# Nanobody side chains against an AlpA family phage regulatory protein

The target was an AlpA family phage regulatory protein from Gammaproteobacteria.

Target sequence: MLHCSGQCERLVREADRRAITGVTRTLWWKMEREGLAPKRVRLSIHCVAWRLSDLLWWIEQRKAA

Starting nanobody, numbered sequentially along the chain: QVQLVESGGGSVQAGGSLRLSCAASGVTSDDYIMGWFRQAPGKQREFVAAIDIREGPIYYADSVKGRFTITRDNAKNTMYLQMDSLKPEDTAVYYCNADIYEGDYIVYEYWGQGTQVTVSS

The predicted pose of the binder on its target:
């Protein structure tokens, strides 16, 4: 049983990244190249993901319009 | 192995037009995003335009809206950038970039070697 204290970390692939952030993949792709999104984590030579904590932190940094 | 090859760069006078191509080879997926970035000497690389082949949105940087048009030839896995009303400020090396998707869980990133565009006043 995994016991989380509110900082449970996992690696997140594209489908869950989109569900968590609410950002389309094209806009996310653009923001990544502009340095405005969390950096990718490499799972293998051709497979990437994101840390859940990085995504949640990024969401918390969004400023109200 | 996936490769991106840019072509179509060159020199033109201000007000002129050029058409850049980015040909993707070795791609077995029809699910990818392709786009253009540019870098002038001594400046940071900046976004120009992108298209999502599967989902369809096209994005342009504000500095090129109305002057540049991205199109594609699905049969050749080739993206084009039509650049009209060129300005000296458009002078840069233009790079093609792509993310290729294999399902929702695997993402590849590729960059081309760049093609020079020079706009003289």
């Amino acid at each position: 049983m995994l016991h989380c204290s509110g900082q449970c970390e996992r690696l997140v692939r594209e489908a869950d990244r989109r569900a968590i952030t609410g950002v389309t993949r094209t806009l996310w792709w653009k923001m990544e190249r502009e340095g405005l999104a969390p950096k990718r984590v490499r799972l293998s030579i051709h497979c990437v993901a994101w840390r859940l904590s990085d995504l949640l932190w990024w969401i918390e940094q969004r400023k109200a319009a | 192995q996936v490769q991106l090859v840019e072509s179509g760069g060159g020199s033109v006078q201000a007000g002129g037009s050029l058409r850049l191509s980015c040909a993707a080879s070795g791609v077995t997926s029809d699910d990818y995003i392709m786009g253009w970035f540019r870098q002038a000497p001594g400046k940071q690389r900046e976004f120009v335009a992108a298209i999502d082949i599967r989902e369809g949105p096209i994005y342009y940087a504000d500095s090129v809206k109305g002057r540049f048009t991205i199109t594609r030839d699905n049969a050749k896995n080739t993206m084009y950038l039509q650049m009209d009303s060129l300005k000296p400020e458009d002078t840069a090396v233009y790079y093609c970039n792509a993310d290729i998707y294999e399902g929702d869980y695997i993402v590849y990133e590729y960059w081309g070697q760049g093609t020079q565009v020079t706009v003289s006043s």

Every structure and binding outcome here was predicted by computation, and none was measured.

## The CDRs around the target's Arg25

The first variant combined G35R in CDR1 with Y101R in CDR3. The binder's Gly35 had grazed the target's Trp29, while its Tyr101 lay against Glu14 and Arg25. With both swaps, the target was predicted to be held far more weakly, so the starting design remained the incumbent. No reliable pose emerged. Crowding at Trp29 or repulsion from Arg25 could have been responsible, but the swaps were not tested separately.

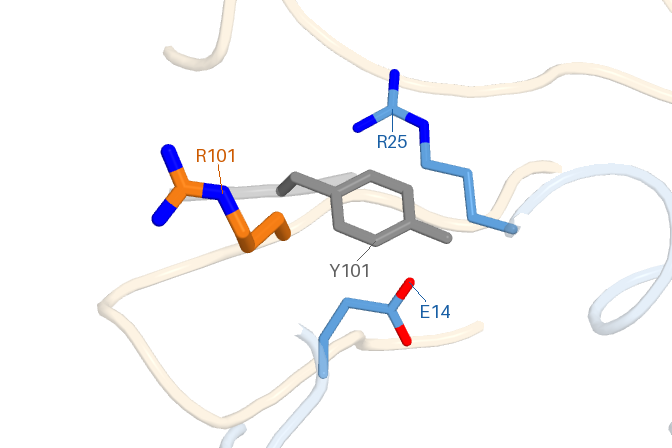
Y101R laid onto the earlier pose near the target's Glu14 and Arg25, with the old side chain gray, the new one orange and target residues blue. Each close-up shows one of several predicted models, with close polar atoms joined by dashes; the text follows the consensus of the predictions, so the two can differ.

Next came I33V and E55S. The binder's Ile33 had rested on the target's Arg25 and Trp29, and Glu55 in CDR2 had formed salt bridges with Arg18 and Arg25. Relative to the incumbent, this was a roughly equivalent binder in the prediction, and it was not kept. Val33 preserved the packing and added the target's Thr26, while Ser55 made no lasting contact. Glu55's bridges may have been dispensable, or the valine may have offset their loss.

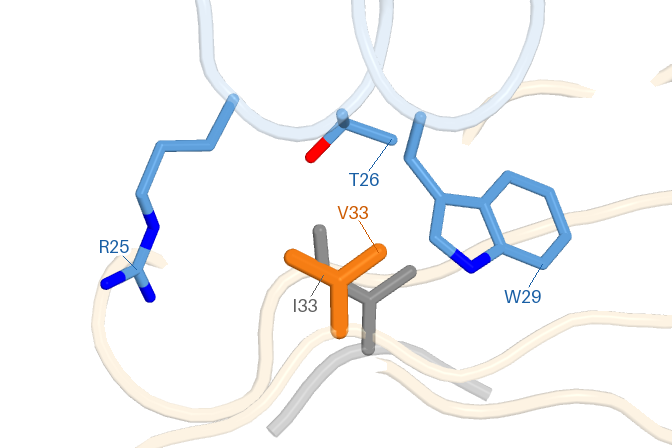
I33V with the target's Arg25, Thr26 and Trp29.

Y101W enlarged the binder ring that sat against the target's Glu14 and Arg25. Following this swap, the complex showed impaired predicted binding. Trp101 still touched Arg25 but no longer Glu14, suggesting that the bulkier indole fitted poorly between them.

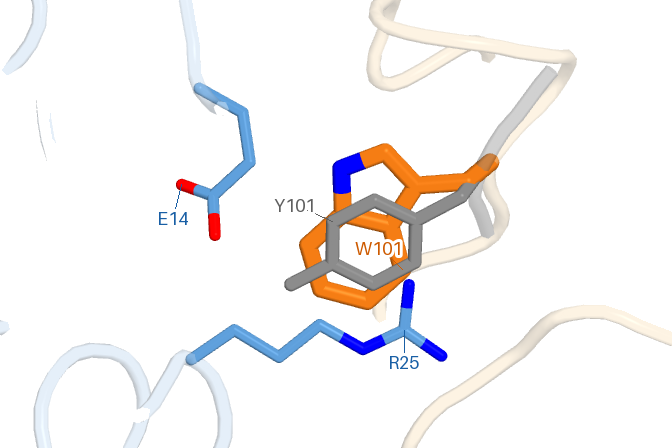
Y101W with the target's Glu14 and Arg25.

R54G and P57S both altered CDR2, where Arg54 had only brushed the target's Arg25 and Pro57 had leaned on Thr26. Scoring the pair suggested better binding, and it became the incumbent. Gly54 remained marginal, Ser57 had no steady partner, and the binder's Trp111 picked up the target's Arg33. Removing a positive charge near Arg25 plausibly helped, as might a more flexible loop, though neither swap could be credited alone.

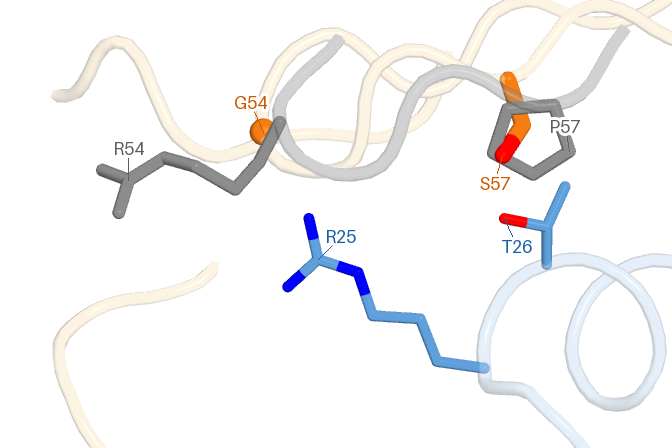
R54G and P57S with the target's Arg25 and Thr26.

## CDR3, from the target's Arg33 to its Arg13 and His46

D99A removed a binder carboxylate that bridged to the target's Arg33 and Arg40, from a side chain that lay on Trp29 and close to the like-charged Glu32. This variant was computed to bind more weakly than the incumbent. Ala99 scarcely reached Trp29, and the binder's Asn97 lost its hydrogen bond to Arg33. Pairing with the arginines apparently outweighed any repulsion from Glu32.

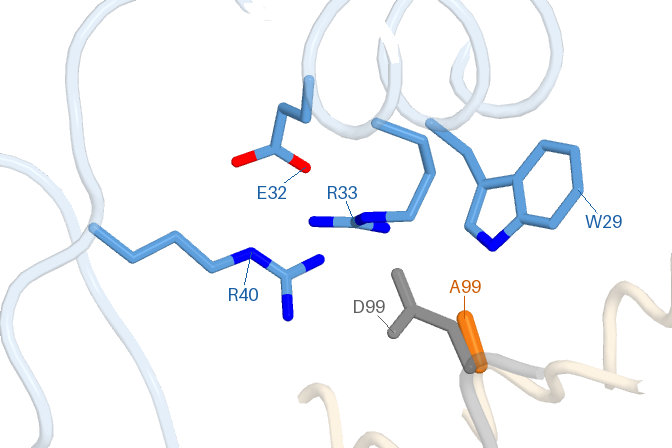
D99A with the target's Trp29, Glu32, Arg33 and Arg40.

D104I replaced a binder aspartate that touched the target's Arg13 and Ala15 and hydrogen-bonded to the Ala15 backbone. With isoleucine there, the model had the target held more tightly, and the swap was carried forward. Ile104 packed against Ala15 and bonded to it backbone to backbone, while the binder's Tyr105 gained a similar bond with Glu14. A nonpolar side chain probably suited alanine's methyl group and let the main chains pair up. The binder's Ser57 also now reached Thr26.

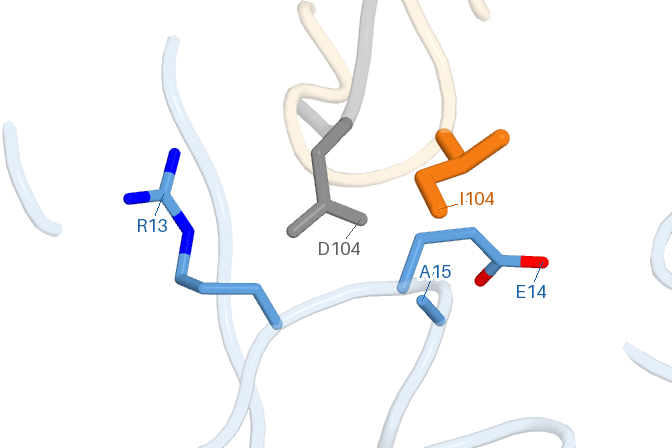
D104I with the target's Arg13, Glu14 and Ala15.

Y101L put an aliphatic side chain in place of the binder tyrosine beside the target's Glu14 and Arg25. Relative to the incumbent, it made a far poorer predicted binder. Leu101 touched both residues, yet the binder's Glu55 lost its bridges to Arg18 and Arg25. Taken with the tryptophan result, this hinted that tyrosine's particular shape, and perhaps its hydroxyl, helped organize the site around Arg25.

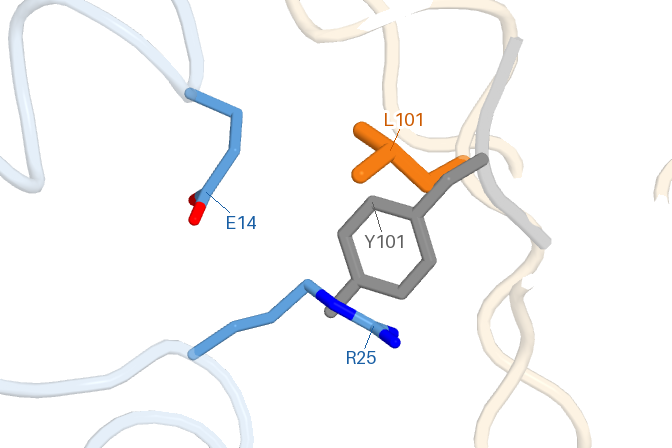
Y101L with the target's Glu14 and Arg25.

Y105N shrank a binder residue that covered the target's Arg13 and Ala15 and shared a backbone hydrogen bond with Glu14. Following the swap, modelled binding was essentially unchanged, and tyrosine stayed. Asn105 retained the Arg13 contact and the Glu14 bond, and traded packing on Ala15 for a hydrogen bond to its backbone. The main chain seemed to matter more here than the ring.

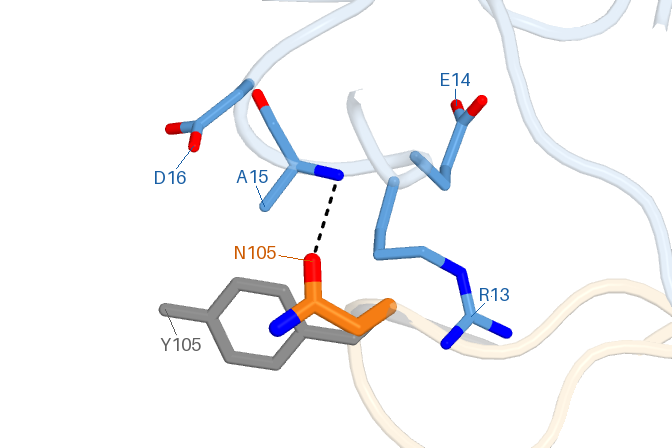
Y105N with the target's Arg13, Glu14, Ala15 and Asp16.

Y108F took the hydroxyl off a binder ring resting on the target's loop residues His46 and Cys47. Scoring it suggested about the same binding, so the incumbent stood. Phe108 made the same contacts, implying that the hydroxyl added little.

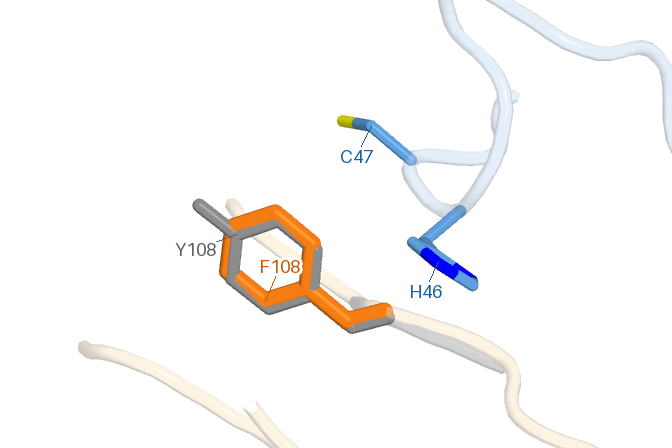
Y108F with the target's His46 and Cys47.

## CDR2 at the target's Thr26

D52G deleted a binder side chain that formed a salt bridge with the target's Arg25 and both packed against and hydrogen-bonded to Thr26. The variant was predicted to bind more weakly than the incumbent. Gly52 hardly reached Thr26, and the binder's Glu55 also let go of Arg18 and Arg25. Asp52 may therefore have steadied the surrounding charge network.

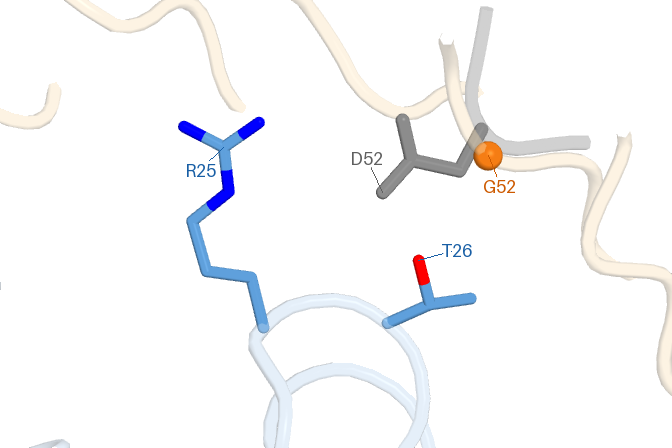
D52G with the target's Arg25 and Thr26.

S57Q lengthened the binder's serine lying against the target's Thr26. With glutamine, the target was expected to be held about equally tightly, and serine was retained. Gln57 simply packed on the same threonine, its amide apparently finding nothing more to do.

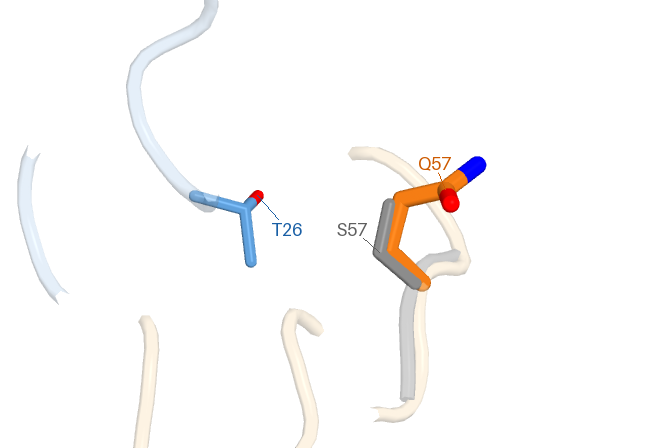
S57Q with the target's Thr26.

## Charges facing the target's arginines

I106D placed an acid where the binder's isoleucine had made only glancing contact with the target's Arg13 and Cys47. Relative to the incumbent, this made a better predicted binder, which took its place. Asp106 formed a salt bridge with Arg13. The likely gain came from turning an underused hydrophobic residue into a partner for a nearby positive charge.

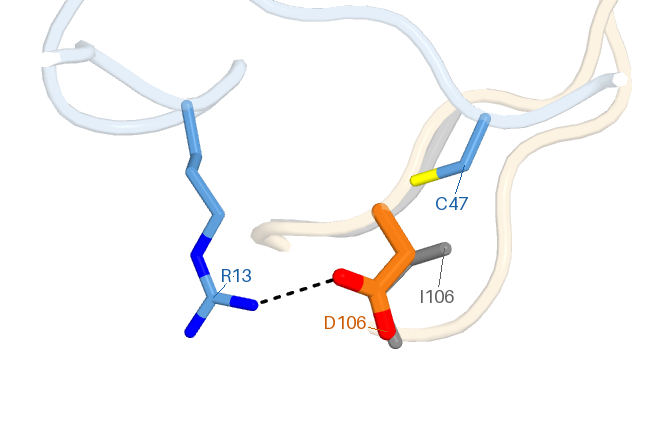
I106D with the target's Arg13 and Cys47.

G54R and Y105K were then tried together. The binder's Gly54 had sat just within reach of the target's Arg25, while Tyr105 packed on Arg13 and Ala15 and bonded to the Glu14 backbone. Following these swaps, the complex showed severely impaired predicted binding. Arg54 only skimmed Arg25. Lys105 kept the backbone bond but left Ala15 and put its charge next to Arg13. Repulsion was a reasonable explanation at either site, though their shares were unknown.

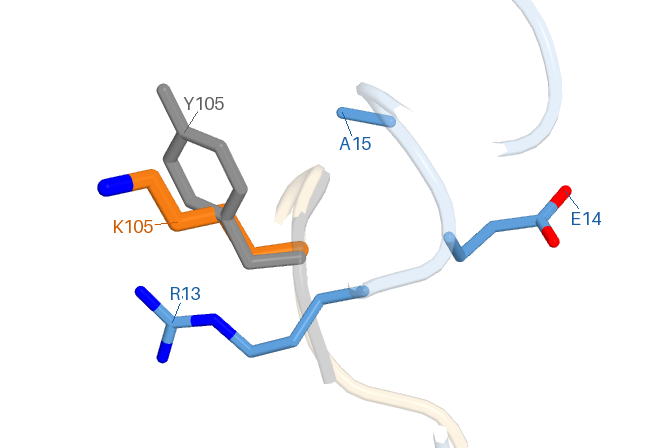
Y105K with the target's Arg13, Glu14 and Ala15.

D52M offered a nonpolar replacement for the binder aspartate that engaged the target's Arg25 and Thr26. Scoring it suggested poorer binding. Met52 packed on Thr26 but supplied neither the salt bridge nor the hydrogen bond, and the binder's Glu55 again lost its bridges. Filling the space was evidently not enough.

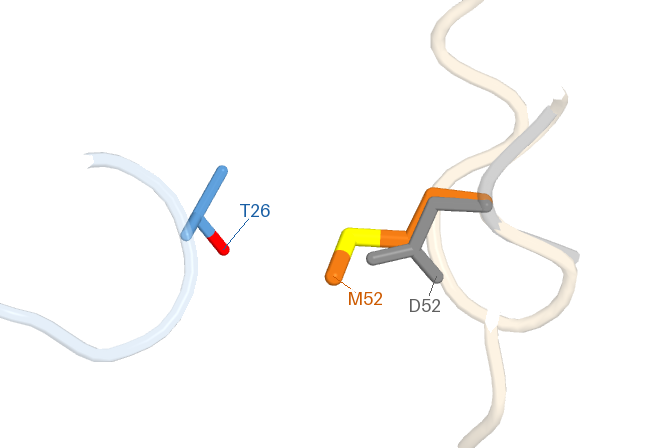
D52M near the target's Thr26, with the old binder laid onto the new pose.

D99N came with I104T. The binder's Asp99 had lain on the target's Trp29 and paired with Arg33 and Arg40, while Ile104 had packed and backbone-bonded against Ala15. This variant was computed to bind far more weakly than the incumbent. Asn99 kept Trp29 and hydrogen-bonded to Arg40, but the salt bridges vanished, as did the bond from the binder's Asn97 to Arg33. Thr104 kept only the backbone bond. The lost charge echoed D99A, although the lost packing could also have contributed.

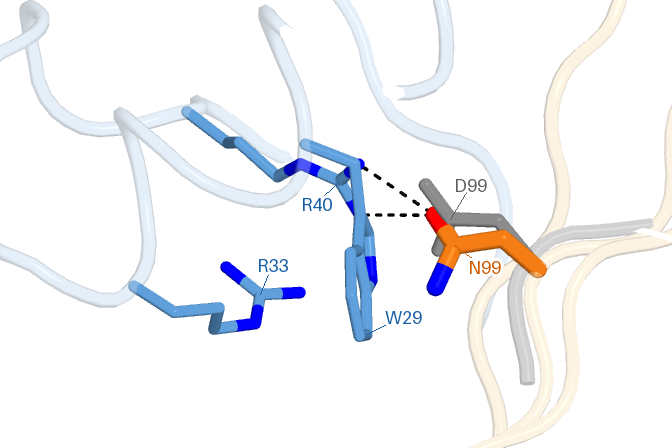
D99N with the target's Trp29, Arg33 and Arg40.

D52N kept the shape of the binder aspartate at the target's Arg25 and Thr26 while neutralizing it. With this swap, the target was predicted to be held far more weakly. Asn52 still hydrogen-bonded to Thr26, but the salt bridges from both position 52 and the binder's Glu55 disappeared. Every replacement here thus pointed to a need for the negative charge. The contacts did not explain why asparagine fared worse than glycine or methionine.

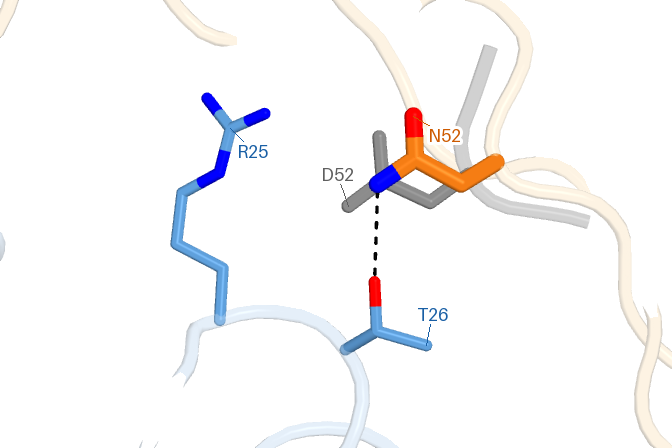
D52N with the target's Arg25 and Thr26.

## The end of CDR3 at the target's His46

Y110F removed the hydroxyl from a binder ring packed against the target's His46. Relative to the incumbent, it gave an equivalent predicted binder and was not adopted. Phe110 held the same contact, so the ring alone seemed sufficient.

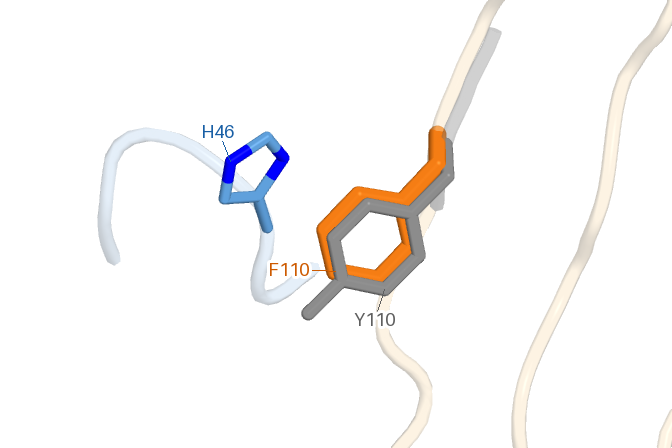
Y110F with the target's His46.

## What the target wanted from a binder

The best design carried R54G, P57S, D104I and I106D. It had a confidently modelled interface and was predicted to bind far better than the start.

Final sequence: QVQLVESGGGSVQAGGSLRLSCAASGVTSDDYIMGWFRQAPGKQREFVAAIDIGEGSIYYADSVKGRFTITRDNAKNTMYLQMDSLKPEDTAVYYCNADIYEGIYDVYEYWGQGTQVTVSS

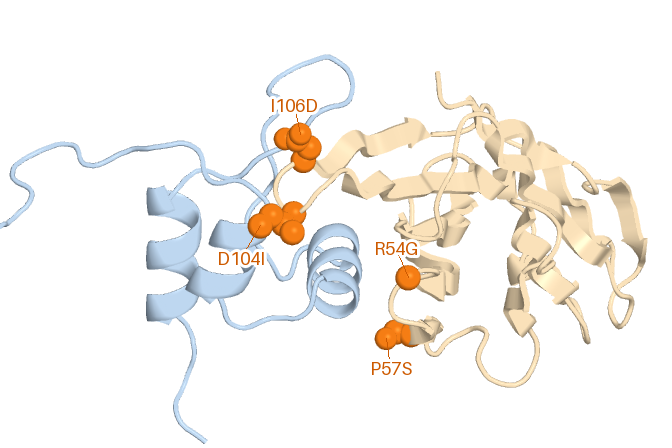
The whole final complex, with the target pale blue, the binder pale orange and side chains that differ from the start as orange spheres.

The predictions favored acids facing the target's arginines: the binder's Asp52 at Arg25, Asp99 at Arg33 and Arg40, and Asp106 at Arg13. They also favored tyrosine at binder position 101, against Glu14 and Arg25, and nonpolar isoleucine at 104, against Ala15, with CDR3's backbone bonded to that helix.

The binder's Ile33, Phe37, Phe47 and Ala50 covered the target's Trp29, and its Asp31 and Glu109 added salt bridges, but none of these was tested alone. There was latitude at binder positions 57 (serine or glutamine), 105 (tyrosine or asparagine), and 108 and 110 (tyrosine or phenylalanine).

The predictions argued against neutralizing the binder's Asp52 or Asp99, or exchanging Tyr101 for tryptophan or leucine. They also disfavored adding positive charge opposite this arginine-rich surface, although that evidence came only from paired swaps.